Side-chain changes in a nanobody against ribosomal protein uS8

The target is the small ribosomal subunit protein uS8 from Solibacter usitatus, and the binder is a 120-residue nanobody. Every structure and effect described here comes from computation, and none from experiment.

Target sequence: MTSDPIADMLTRVRNAIQARHPKVDVPASKLKAEIARILKEEGYITNFKVAEEGAKKTIKIYLKYANNNSPVISAIERVSRPGCRVYVGQTDIPRVLGGMGINILTTPRGVMTGRDAHKEHLGGEILCRVW

Starting nanobody: QVQLQESGGGLVQPGGSLRLSCAASGSVDSSYIMGWYRQDPGKGRELVALIFPNGNTKYAGSVKGRFTISRDNAKNTVYLEMSSLKPEDTAVYYCNAVKFLEGLGYDEFWGQGTQVTVSS

In silico complex, binder last:
Amino acid sequence: MTSDPIADMLTRVRNAIQARHPKVDVPASKLKAEIARILKEEGYITNFKVAEEGAKKTIKIYLKYANNNSPVISAIERVSRPGCRVYVGQTDIPRVLGGMGINILTTPRGVMTGRDAHKEHLGGEILCRVW
Amino acid sequence: QVQLQESGGGLVQPGGSLRLSCAASGSVDSSYIMGWYRQDPGKGRELVALIFPNGNTKYAGSVKGRFTISRDNAKNTVYLEMSSLKPEDTAVYYCNAVKFLEGLGYDEFWGQGTQVTVSS
């Protein structure tokens, strides 16, 4: 049993990137699928699929590499953690690297980037940041 | 107390080349994300290029293919090789160093800037 399933997902992604794997599997959840959706929409991954393997559902994340096998995701970090949650109001959402990276938040209106949360005047919990 | 010192700016003709340097010192080391930004008078700073601790780079669309960022960890220095320069590239160029800490914390440093002027 993983005490921080989001941190587990991000660690699996980082490890797969360091090994230059074409994909990585993570145990499925609605929140993880929403994170994968945003990664795809923002151009960090090629695609993702939810697949059933026996009694369990798995998210297959297809990693994206540019020329010379360079990973498109340069870093992906957990921000809010059990024991140290990070919440921000809509005016306090930080930018990542002048806008070159993103924050992924959970908000009352769903999971979205910090940019979209700001546009919708929403605050929330910062799950992770990507660049 | 200067953590980042830029050099290499100047006046060049369109189509010319320049190399900017940013010498880092103090607490700024190879674990920092280094970058170049530029700014016209009265406007906000625009990201130009980034280099990450793992060596990956990213570029603004307007400079991709013409500018190259690189890093010499032994000299603790970051370079921006600029080629095929256009009048639109005229700006003050700033070196930036960032390291994300836990939560919302981060260390960020800026240089004082170096002027690049491209005119015919």

Numbering runs sequentially along each chain and follows no antibody scheme. In the starting model, the nanobody's I33 (CDR1), F52 (CDR2) and F100 (CDR3) gather around the target's L97 and W131. Nearby, framework residue L47 and CDR2 residues L50 and K58 lie against the target's M100, while N56 hydrogen-bonds to the target's S70 and P71 backbone. Further along CDR3, the backbones of L101 and G103 hydrogen-bond to the target's R129, E102 forms a salt bridge with its R81, and L104 meets its V86.

Each variant is built on and compared with the template, meaning the best design so far. All changes are in the nanobody.

1. I33L alters the CDR1 residue that rests against the target's L97 and W131. Computed binding goes down sharply, and the variant cannot be placed on the target with confidence. Leucine is as large and hydrophobic as isoleucine but branches further from the backbone, so shape probably matters here.

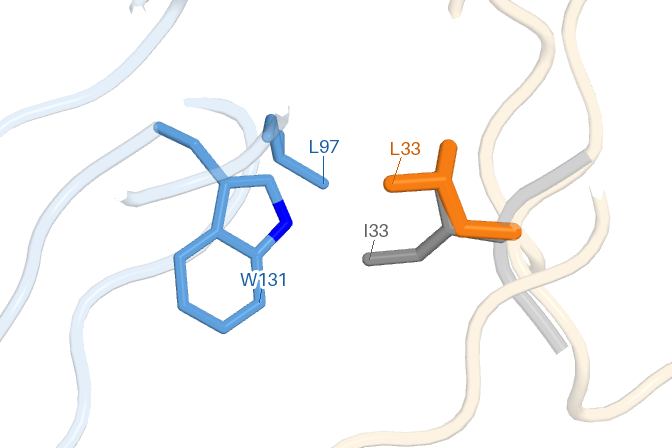
I33L beside the target's L97 and W131, with the old side chain gray, the new one orange and target residues blue. Dashes in these pictures mark polar contacts in a single prediction; some don't hold up in repeat predictions, and the text doesn't count them.

2. L50Y puts an aromatic ring in CDR2, where leucine touches the target's L97 and M100. The modelled interface improves, and this variant becomes the template. Y50 keeps the L97 contact but not the one with M100. The nanobody's V98 now reaches L97 too, while L101 loses its backbone hydrogen bond. The larger ring may help enclose the target's leucine.

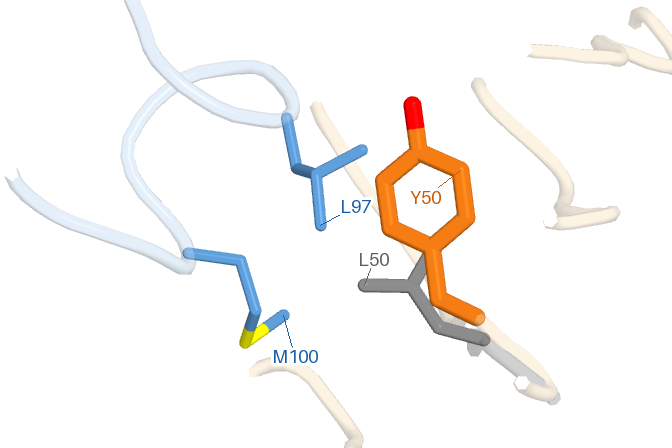
L50Y with the target's L97 and M100.

3. Y106K replaces a CDR3 tyrosine that has no steady contact with the target. The change is predicted to improve binding and is carried forward. K106 makes no steady contact either, although the nanobody's L47 now touches the target's G98. The contacts do not explain the gain well, and the effect may be indirect.

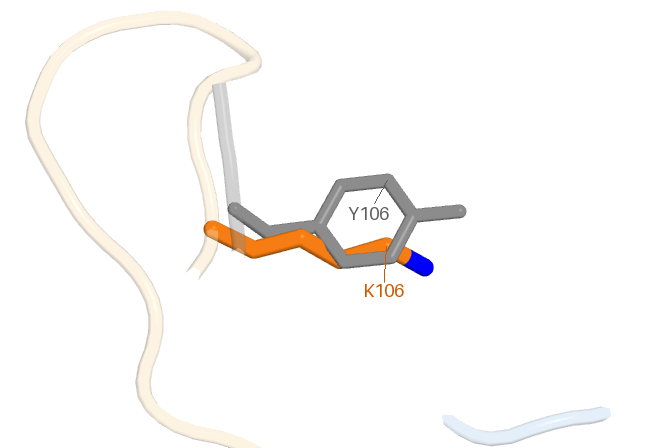
Y106K, with no target residue close enough to be drawn.

4. K58Q removes a positive charge from CDR2. In the current template, K58 lies along the target's M100 and hydrogen-bonds to that residue's backbone and to the target's Y44. The variant is far inferior by the score and has no reliable pose. Glutamine can also donate hydrogen bonds, so lysine's longer reach or its charge is probably what counts.

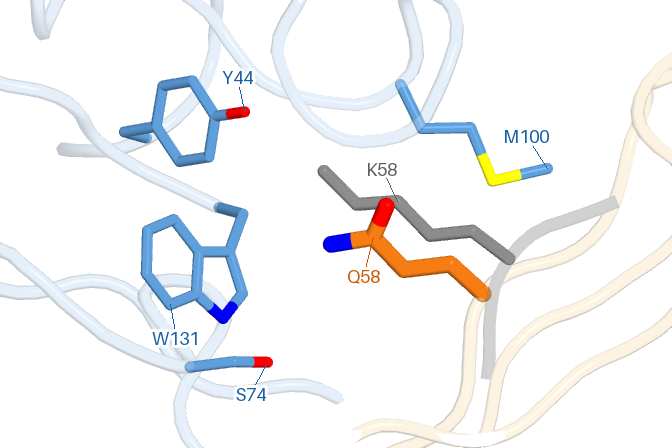
K58Q among the target's Y44, S74, M100 and W131.

5. Y50F takes the hydroxyl off Y50, which in the current template touches both L97 and M100 of the target. This variant is predicted to bind more weakly. F50 keeps both contacts, but the nanobody's N56 loses a hydrogen bond to the target's S74. The hydroxyl has no evident partner on the target, so it may help by positioning neighboring residues.

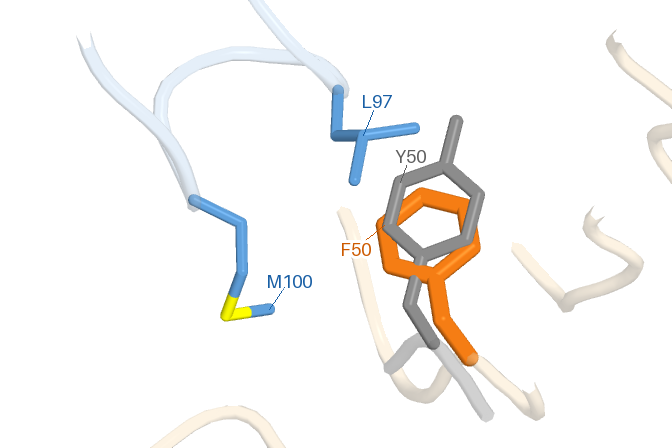
Y50F with the target's L97 and M100.

6. F52M exchanges a CDR2 ring for a flexible chain where the nanobody meets the target's S74, L97 and W131. The modelled interface deteriorates. M52 still reaches L97 and W131 but not S74. The nanobody's Y50 also loses the target's M100, while its F100 gains the target's V96. A broad, rigid ring probably fills this space better than methionine does.

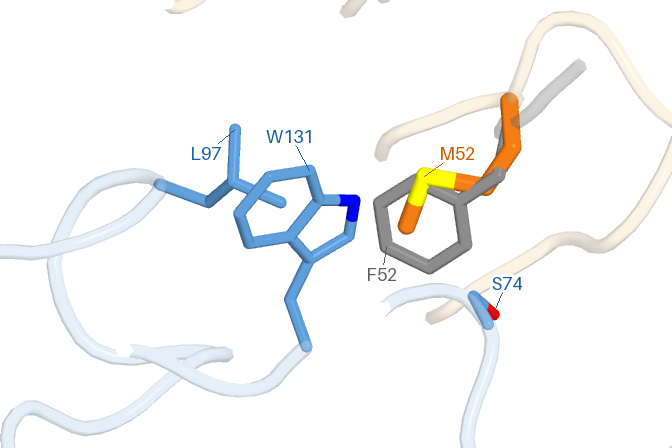
F52M with the target's S74, L97 and W131.

7. P53T/E102R combines two changes. P53 in CDR2 has no steady target contact, and E102 in CDR3 forms the salt bridge with the target's R81. Computed binding goes up, and both changes enter the template. T53 stays off the target, but its neighbor N54 gains a hydrogen bond to the target's S74. R102 lies against R81 despite their like charges. Replacing proline may let CDR2 settle differently, though this variant alone cannot assign the credit.

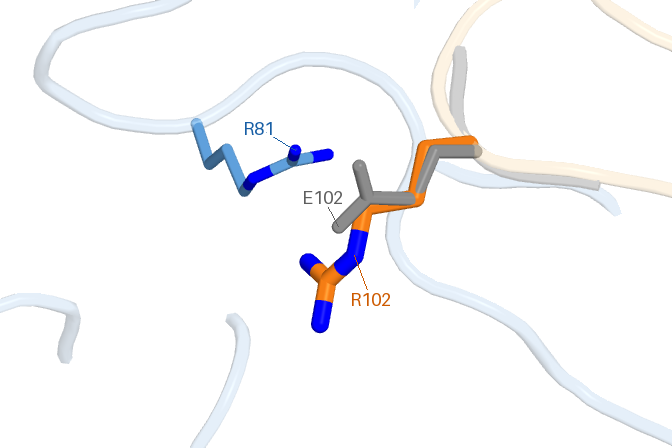
E102R beside the target's R81.

8. F100G/L101Y changes adjacent CDR3 residues. F100 lies against the target's L97, R129 and W131, whereas L101 only grazes R129. The pair is predicted to impair binding severely, and no dependable pose emerges. Losing the ring and loosening the loop with glycine is a plausible cause, but the tyrosine could also contribute.

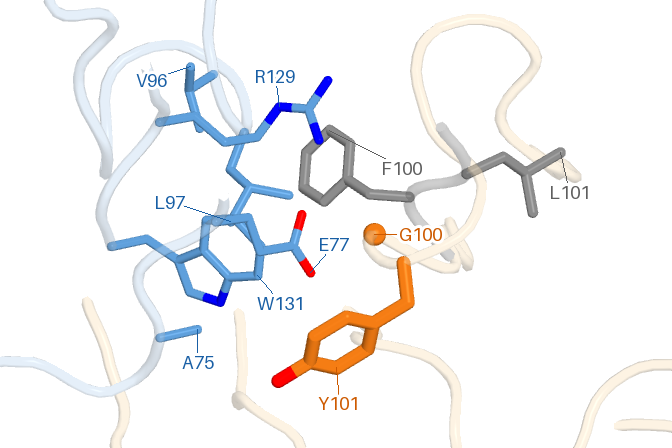
F100G/L101Y laid onto the earlier design's pose, with the target's A75, E77, V96, L97, R129 and W131.

9. F100Y adds a hydroxyl to the ring that sits against the target's L97, R129 and W131. Computed binding is essentially unchanged, so the template keeps phenylalanine. Y100 retains those contacts, adds the target's V96 and hydrogen-bonds to the L97 backbone. L101 also regains its backbone bond to R129. The new bonds may only repay the cost of taking polar groups out of water.

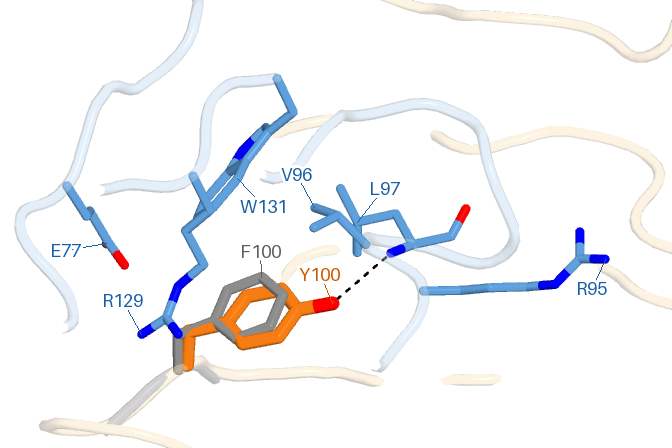
F100Y with the target's E77, R95, V96, L97, R129 and W131.

10. F100D puts a short, acidic side chain in place of the same ring, against the target's L97, R129 and W131. Computed binding drops steeply, and the model finds no convincing placement. Aspartate could in principle pair with R129, but it offers little surface to L97 and W131, and burying its charge is likely to be costly.

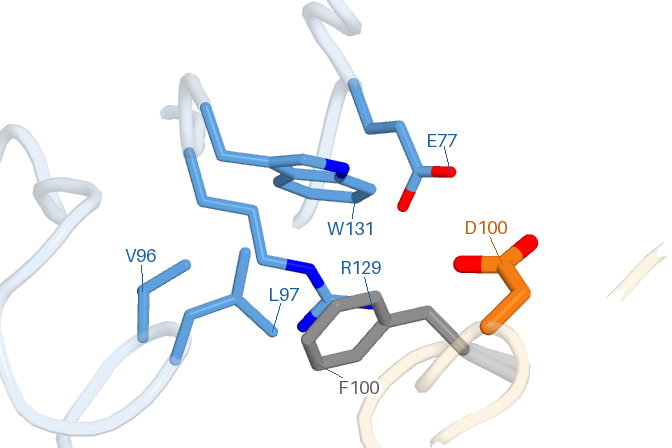
F100D with the target's E77, V96, L97, R129 and W131.

11. F100V swaps the ring that spans the target's L97, R129 and W131 for a small hydrophobic side chain. This variant is predicted to bind much more weakly. V100 touches only W131, and the return of L101's backbone bond to R129 does not compensate. Hydrophobicity alone seems insufficient, since this position appears to need the reach and flat face of a ring.

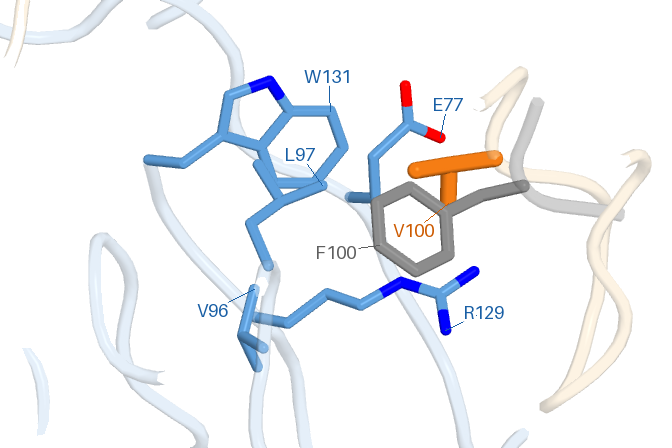
F100V with the target's E77, V96, L97, R129 and W131.

12. G103S adds a small side chain to a CDR3 glycine whose backbone hydrogen-bonds to the target's R129. The variant is about level by the score and is not carried forward. S103 keeps that bond, and L101 regains its own. Because the contact runs through the main chain, either small residue can probably supply it.

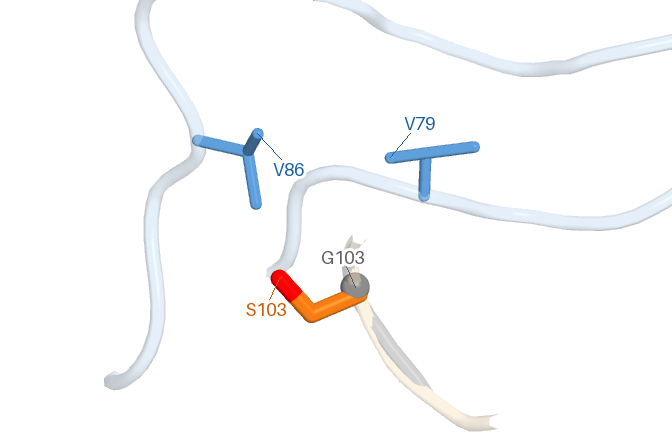
G103S near the target's V79 and V86.

13. Y50K places a flexible, charged side chain where tyrosine touches the target's L97 and M100. The modelled interface deteriorates markedly. K50 still reaches both residues and L101 regains its backbone bond, but the nanobody's N54 loses its bond to S74 and its V98 no longer touches L97. A charge probably suits this hydrophobic spot poorly, and a thin chain may support its neighbors less well than a ring.

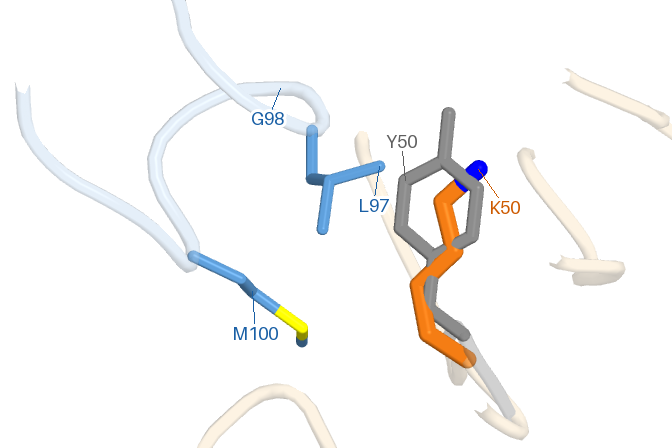
Y50K with the target's L97, G98 and M100.

14. Y50R/F100Y alters both the CDR2 ring on the target's L97 and M100 and the CDR3 ring on its L97, R129 and W131. The variant is far inferior by the score. R50 touches only L97, and N54 again loses its bond to S74. Y100 keeps the ring's contacts and bonds to the L97 backbone. Since F100Y alone is neutral, arginine is the likely cause, in line with the result for lysine.

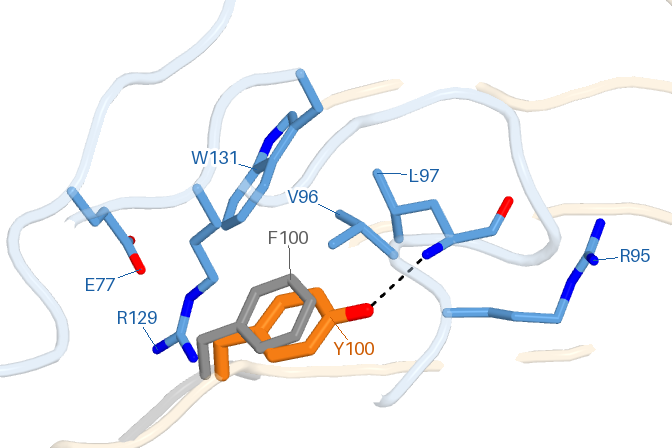
F100Y with the target's E77, R95, V96, L97, R129 and W131.

15. R102E restores glutamate where arginine lies against the target's R81. Computed binding stays about the same, and the template retains arginine. E102 makes no steady contact, so the original salt bridge does not return. The charge here seems to matter little, which points to P53T as the likelier source of the gain in variant 7.

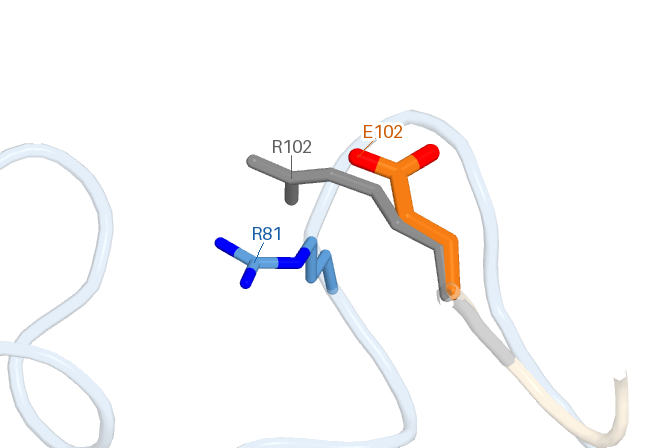
R102E beside the target's R81.

The best design overall is variant 7, which carries L50Y/P53T/E102R/Y106K. It is predicted to bind far more tightly than the starting nanobody, and its interface is modelled with confidence.

Final nanobody: QVQLQESGGGLVQPGGSLRLSCAASGSVDSSYIMGWYRQDPGKGRELVAYIFTNGNTKYAGSVKGRFTISRDNAKNTVYLEMSSLKPEDTAVYYCNAVKFLRGLGKDEFWGQGTQVTVSS

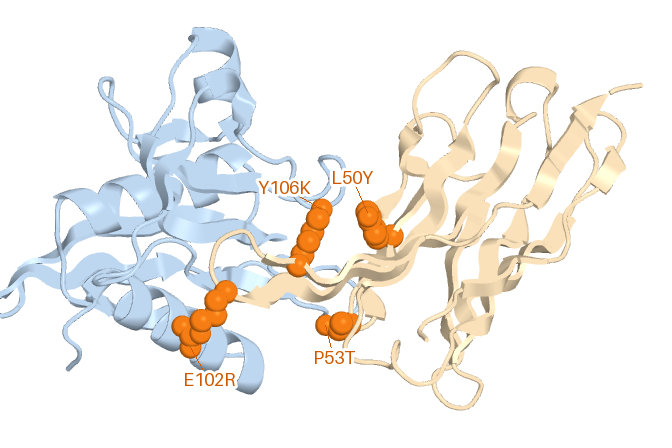
The final complex, with the target pale blue, the nanobody pale orange and the side chains that differ from the start as orange spheres.

For this target, the predictions favor a close-fitting, largely aromatic cluster around its L97 and W131. On the nanobody, that means isoleucine at 33, tyrosine at 50, phenylalanine at 52, and phenylalanine or tyrosine at 100. They also favor lysine at 58, reaching the target's M100, and a CDR2 loop whose N54 and N56 can hydrogen-bond to the target's S74. Threonine at 53 and lysine at 106 appear to help without steady contact. Position 102 accepts arginine or glutamate, and 103 accepts glycine or serine.

The changes to avoid, by these predictions, are a positive charge at 50, loss of the ring at 52 or 100, and even the conservative-looking I33L, Y50F and K58Q. Extra hydrogen bonds alone need not raise computed binding, which seems to depend most on the fit around the target's hydrophobic patch.